# Mutating an antibody Fv against a Stage 0 sporulation protein A homolog

The surface this antibody covers on the Stage 0 sporulation protein A homolog consists mainly of a helix and a neighboring strand. Methionine, isoleucine and phenylalanine form a hydrophobic patch there, bordered by glutamines, an aspartate and two arginines from a second helix.

Target sequence: MSIRILIVDDATFMRMMIKNIVTKLGYEVVGEAENGKQAAELYSELKPDLVTMDITMPEMDGIEGVKAIKRIDPNAKIVMCSAMGQQSMVMEAIQSGAMDFIVKPFKQDRIAQAIERVMNR

Starting Fv: VH: QVQLQQSGPRLVRPSQTLSLTCAISGDSVSSTSATWSWIRQSPSRGLEWLGRTYYRSSWRNDYAVSVKSRITVNPDTSRNQFTLQLNSVTPEDTALYYCARKSEHTQADGLDYWGQGTLVTVSS VL: QSALTQPASVSGSPGQSITISCTGTSSDVKILIILTWYQQHPDKAPKVLLYYPGDRASGVSSRFSGSKSGNTASLTISGLQAEDQADYHCSSYDNIHTLVFGGGTKLTVL

Co-folded model of the target and the binder:
Amino acid sequence: MSIRILIVDDATFMRMMIKNIVTKLGYEVVGEAENGKQAAELYSELKPDLVTMDITMPEMDGIEGVKAIKRIDPNAKIVMCSAMGQQSMVMEAIQSGAMDFIVKPFKQDRIAQAIERVMNR
Amino acid sequence: QVQLQQSGPRLVRPSQTLSLTCAISGDSVSSTSATWSWIRQSPSRGLEWLGRTYYRSSWRNDYAVSVKSRITVNPDTSRNQFTLQLNSVTPEDTALYYCARKSEHTQADGLDYWGQGTLVTVSS
Amino acid sequence: QSALTQPASVSGSPGQSITISCTGTSSDVKILIILTWYQQHPDKAPKVLLYYPGDRASGVSSRFSGSKSGNTASLTISGLQAEDQADYHCSSYDNIHTLVFGGGTKLTVL
């Protein structure tokens, strides 16, 4: 069974890039969300195996999104997507329940390694 | 190139305050891309992070629980430096003290520049 | 008790591979994800060796590599050389406000 992924980022181009990479790796994208609130709603509906979550988004950011999803499912597997210069926000997301992070610009091998580390826990 | 130069006394009597200064060149103590730490090292405890100061919209401090009641770390923007004050010292505070910078780059989380070290002896 | 446990010493002969472990408490595995390795030669300040997840700092040989499984991070040195004799420290976070170091490992090259 393919790993089912929910992609969360407010930028359409970024979601497309992640979707293309994870699809090429053999994973299934089951949904996309534009903010943390939408991500939590779709998490409940879709029950994905993994969430990729951007940090900076309007309405509800990725840190609040992690908290909301972890309240729904304490075992949720969440990988943060970070720009350079967001180290303290990545730390806060991890303390809130995120399990790893990847850094923009996206590289296929780094995304594959992060997913592998998180799914093998 | 970032350089950190330490200064301060090497001998402090018990119950007094240990004060050290770390002068920064090649970066600013108010940089929003860095945090500024004090670390000490002794044979019995190894490396021990003590605390930090940094600027993010306002000045902030974080301190290790073991010294939180006795420590103050302050920036000095006019001299581009930061200081350590550790109150009520005992001989167990004898250690080699370092200041260090931590970069706030997501791919480079670590203390990347260190001062030269100051051996402080607490003895009567 | 330290949040990060390292062996006090390890030894190896030139040309061998050695591994230094850094193990965290199981109650806070998420904080231990972001872990940094330092090398410290005698009378010198530590310097960053590996940034998480395994990126070598500038000038660090490809003989140094890092990995992580569960609560244990490992530093591996292949092709051991005399100049590798040093103390090695791991560092991570107890929480977002608190940086912690392991107890340190003395590497002896025989």

HC and LC mark the binder's heavy and light chains, and numbering is sequential along each chain. All structures and effects described here come from computation, and none was measured in an experiment.

In the starting model, the HC CDR3 loop lies against target Q87, F101 and V103. The LC covers target M91 and I94 with CDR1 and CDR3, while its CDR2 meets target D100, R110 and R117.

Mutant 1. HC D109F in CDR3, together with LC I34F in CDR1, comes out ahead of the start in the prediction. The HC aspartate hydrogen-bonds to target Q87, whereas the phenylalanine rests against target Q87, V90, M91 and F101. LC F34 keeps target M91 and I94 but gives up F101. Target Q87 finds new partners in HC K102 and the backbones of HC S103 and A108, although hydrogen bonds from HC T106 to target A83 and from LC I96 to target Q95 disappear. A ring plausibly suits this greasy patch better than a charge does, but neither mutation can be credited separately. The double mutant becomes the current lead.

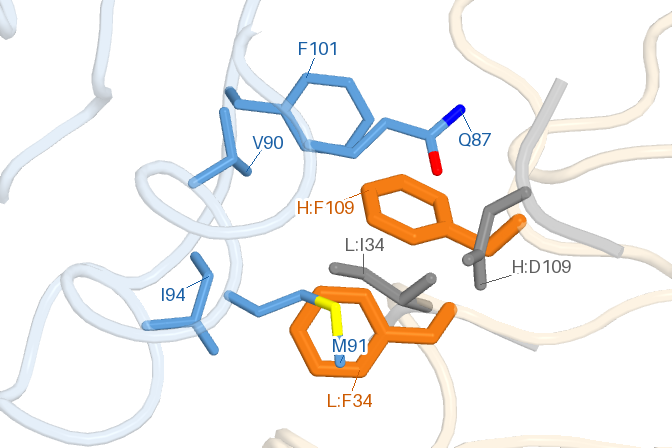
LC I34F and HC D109F, with old side chains in gray, new ones in orange, and target Q87, V90, M91, I94 and F101 in blue. Dashes in these pictures mark polar contacts in a single prediction; the text goes by what most predictions agree on, which may be fewer bonds.

Mutant 2. The calculation favors HC A108Y, in CDR3. Alanine and tyrosine both make a backbone hydrogen bond to target Q87, and the larger side chain adds no contact with the target. It might help shape the loop, but the contacts do not explain the gain. HC Y108 joins the current lead.

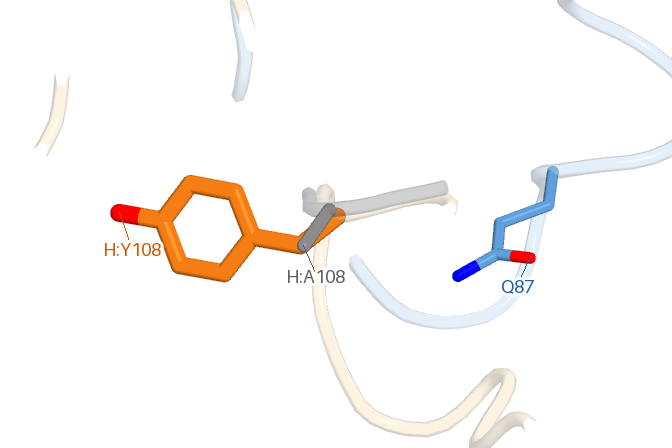
HC A108Y beside target Q87.

Mutant 3. Combining LC F34L in CDR1 with LC Y52R in CDR2 is predicted to be strongly deleterious. The leucine still touches target M91 and I94 and adds F101. LC Y52 hydrogen-bonds to both target D100 and R117, while the arginine forms a salt bridge with D100, bonds to the backbone of target F101, and brings its positive charge close to R117. LC I33 gains contact with target D100, and LC P53 loses target R117. Repulsion may outweigh the new salt bridge, though losing the ring at LC 34 could also matter. Neither mutation is kept.

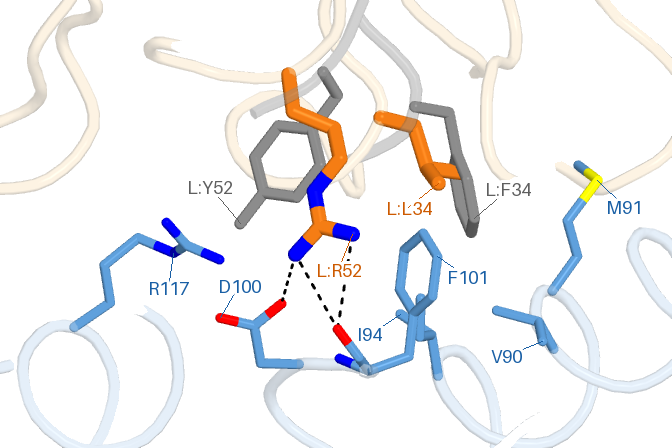
LC Y52R and F34L with target V90, M91, I94, D100, F101 and R117.

Mutant 4. LC Y93L, in CDR3, is a poorer predicted binder than the current lead. Both side chains sit against target M91, so no partner is lost. Methionine often packs well on an aromatic face, which a branched leucine cannot offer, and that may be the difference. The tyrosine stays.

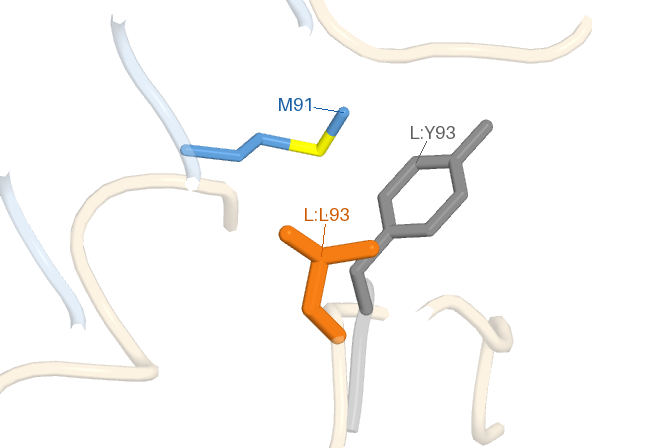
LC Y93L next to target M91.

Mutant 5. HC Q107R in CDR3 plus LC K30R in CDR1 is predicted to be neutral. HC R107 preserves the glutamine's contact with target V103 but sits near the like charge of target R110. Where LC K30 simply touches target I94, the arginine lies against both I94 and Q95 and hydrogen-bonds to their backbones. A gain and a penalty may cancel, or both mutations may matter little. The current lead is unchanged.

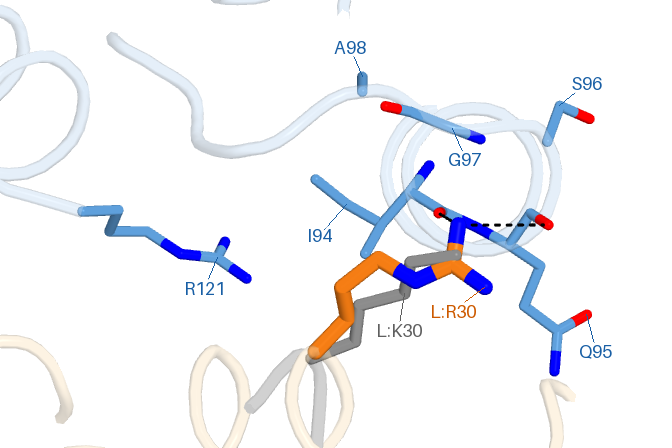
LC K30R with the target stretch from I94 to A98 and target R121.

Mutant 6. With HC E104Y in CDR3, the design comes out far behind in the prediction. The glutamate lies against target Q87, and its backbone hydrogen-bonds to that of target G85. The tyrosine mutant cannot be placed reliably on the target, so its contacts are unknown. A bulky ring might disturb this closely fitted part of the loop, but that is conjecture. HC E104 remains.

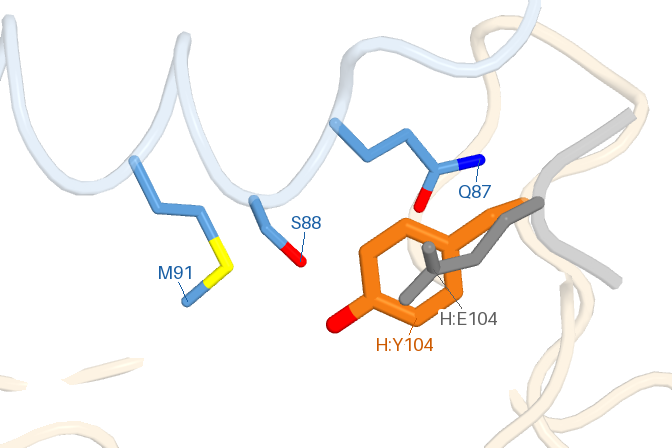
HC E104Y with target Q87, S88 and M91.

Mutant 7. LC D94L, in CDR3, is predicted to be beneficial. Aspartate and leucine each only graze target Q95, so direct contacts offer no explanation. Removing a charge at the edge of the interface, or altering the loop's preferred shape, could act indirectly. The mutation is carried forward into the current lead.

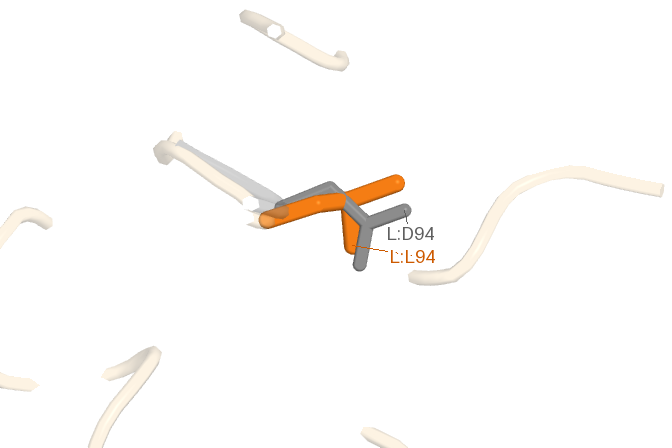
LC D94L, with no target residue near enough to be drawn.

Mutant 8. HC T106A, in CDR3, is disfavored by the calculation. The threonine's backbone hydrogen-bonds to target Q87, whereas the alanine loses that bond and touches target V103. Neighboring HC H105 takes up a backbone bond to target Q87 and settles against M84. This reshuffling suggests that the branched threonine helps hold the loop in a more suitable arrangement, and the current lead keeps it.

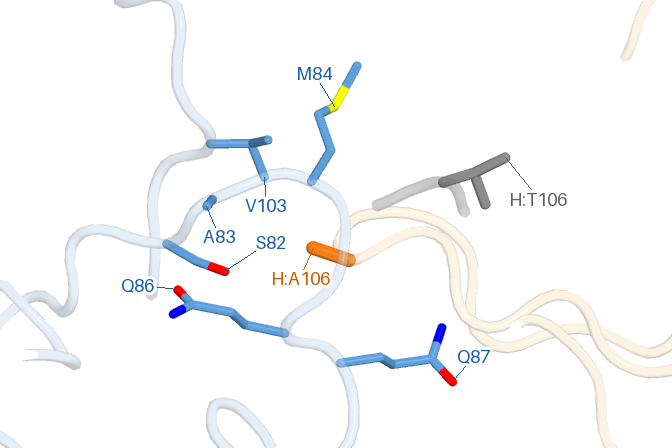
HC T106A, with the old binder overlaid on the new pose, near target S82, A83, M84, Q86, Q87 and V103.

Mutant 9. LC Y93F, in CDR3, comes out level with the current lead in the prediction. Phenylalanine meets target M91 just as tyrosine does. Set beside the leucine of mutant 4, this suggests that the ring matters here and the hydroxyl is dispensable. The mutation is not carried forward.

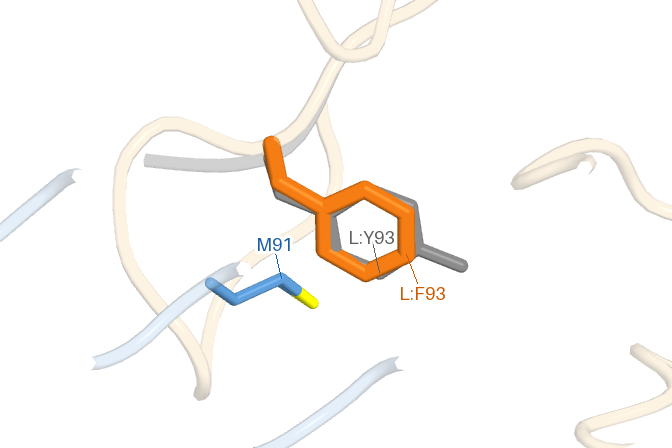
LC Y93F next to target M91.

Mutant 10. LC K30Y, in CDR1, is predicted to be harmful. Old and new side chains both touch target I94, leaving the loss unexplained by contacts. Since arginine appears here in the neutral mutant 5, a flexible, positive side chain may suit this position better than a rigid ring. The lysine is retained.

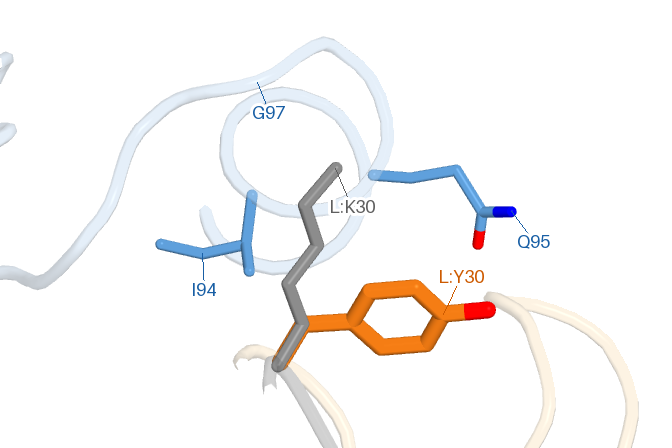
LC K30Y with target I94, Q95 and G97.

Mutant 11. Pairing HC E104L in CDR3 with LC I33L in CDR1 gives a poorer predicted binder. HC L104 loses the backbone hydrogen bond to target G85 and only brushes G85 and Q87. LC L33 keeps target I94 but trades the hydrophobic F101 for the charged D100, a less natural partner. Either change could be responsible, although mutant 6 also points to HC 104 as sensitive. Both are set aside.

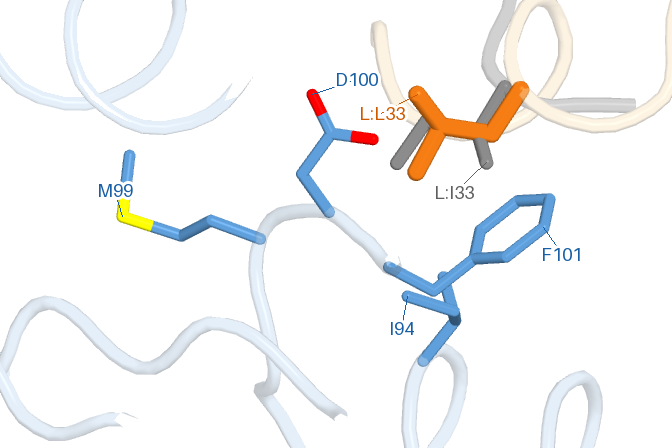
LC I33L with target I94, M99, D100 and F101.

Mutant 12. The calculation strongly disfavors HC H105W with HC F109L, both in CDR3. The histidine scarcely reaches target M84, while the tryptophan lies against M84 and G85 and makes a backbone bond to Q87. The leucine keeps target Q87 and M91 but loses V90 and F101. Nearby, HC T106 gains contacts with target S82, A83 and V90, but its backbone bond to Q87 goes, as does the one between HC E104 and target G85. A less filled hydrophobic patch and a rearranged loop are both plausible costs, and the two mutations cannot be separated. The current lead stands.

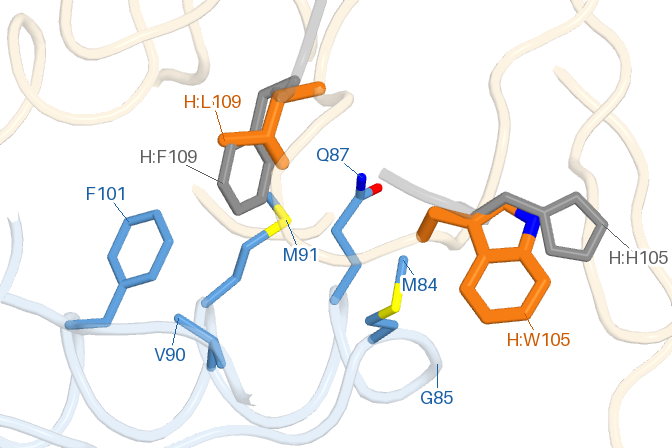
HC F109L and H105W with target M84, G85, Q87, V90, M91 and F101.

Mutant 13. LC P53V, in CDR2, is predicted to be very harmful. Valine touches target R117 as proline does, and the contacts that change are on the other chain. HC Q107 leaves target V103, while HC E104 gains contact with target G85 and bonds to the backbones of Q87 and S88. Proline's rigidity may help set how the whole Fv sits, though the local contacts do not account for so large a drop. The proline stays.

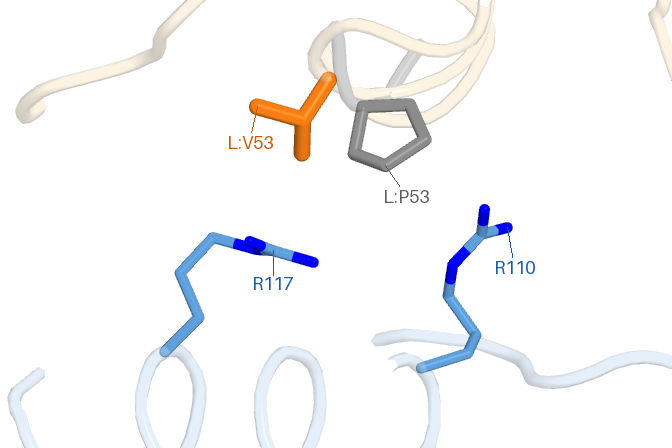
LC P53V near target R110 and R117.

Mutant 14. LC I96L, in CDR3, is predicted to be harmless but brings no gain. Both isomers rest against target M91 and E92, so the exact branching seems unimportant here. The current lead keeps its isoleucine.

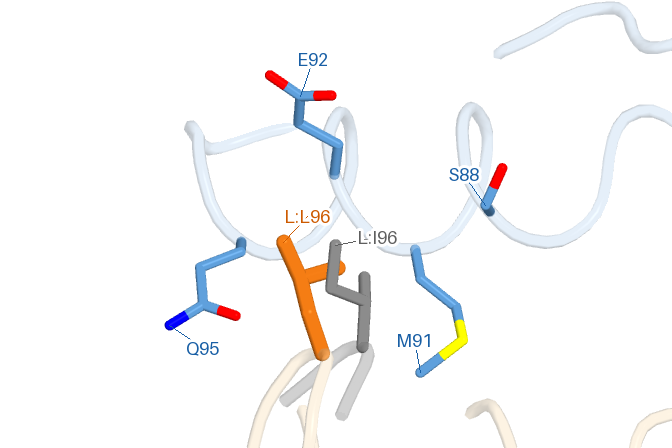
LC I96L with target S88, M91, E92 and Q95.

The best design overall is mutant 7, which carries HC A108Y, HC D109F, LC I34F and LC D94L. It comes out far ahead of the start in the prediction, and its interface is modelled with moderate confidence.

Final Fv: VH: QVQLQQSGPRLVRPSQTLSLTCAISGDSVSSTSATWSWIRQSPSRGLEWLGRTYYRSSWRNDYAVSVKSRITVNPDTSRNQFTLQLNSVTPEDTALYYCARKSEHTQYFGLDYWGQGTLVTVSS VL: QSALTQPASVSGSPGQSITISCTGTSSDVKILIFLTWYQQHPDKAPKVLLYYPGDRASGVSSRFSGSKSGNTASLTISGLQAEDQADYHCSSYLNIHTLVFGGGTKLTVL

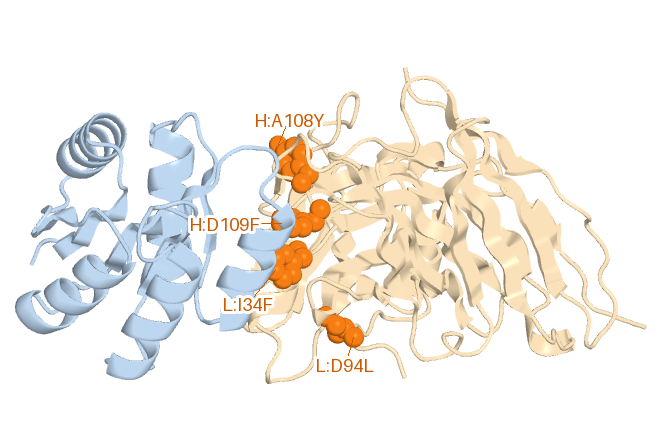
The final complex, with the target in pale blue, the binder in pale orange, and side chains that differ from the start as orange spheres.

Against this target, the predictions favor an HC CDR3 that surrounds target Q87 with hydrogen bonds, from HC K102 and the backbones of HC S103, T106 and Y108, while HC E104 pairs with the backbone of target G85. Although most of these bonds use the backbone, side chains still count: glutamate at HC 104, threonine at HC 106 and tyrosine at HC 108 fare best among those tried.

Over target V90, M91, I94 and F101, the predictions favor aromatic rings. These are the phenylalanines at HC 109 and LC 34, supported as a pair, and either tyrosine or phenylalanine at LC 93. Isoleucine or leucine serves at LC 96, and leucine is preferred to aspartate at LC 94 for reasons that remain unclear. At the charged border, the favored design has LC Y52 bridging target D100 and R117, LC P53 against R117, and LC D55 in a salt bridge with target R110.

The predictions argue against shrinking the central rings to leucine, placing tyrosine at HC 104 or LC 30, and replacing LC P53 with valine. A positive charge beside target R117 is probably also best avoided, even when it offers a salt bridge to target D100.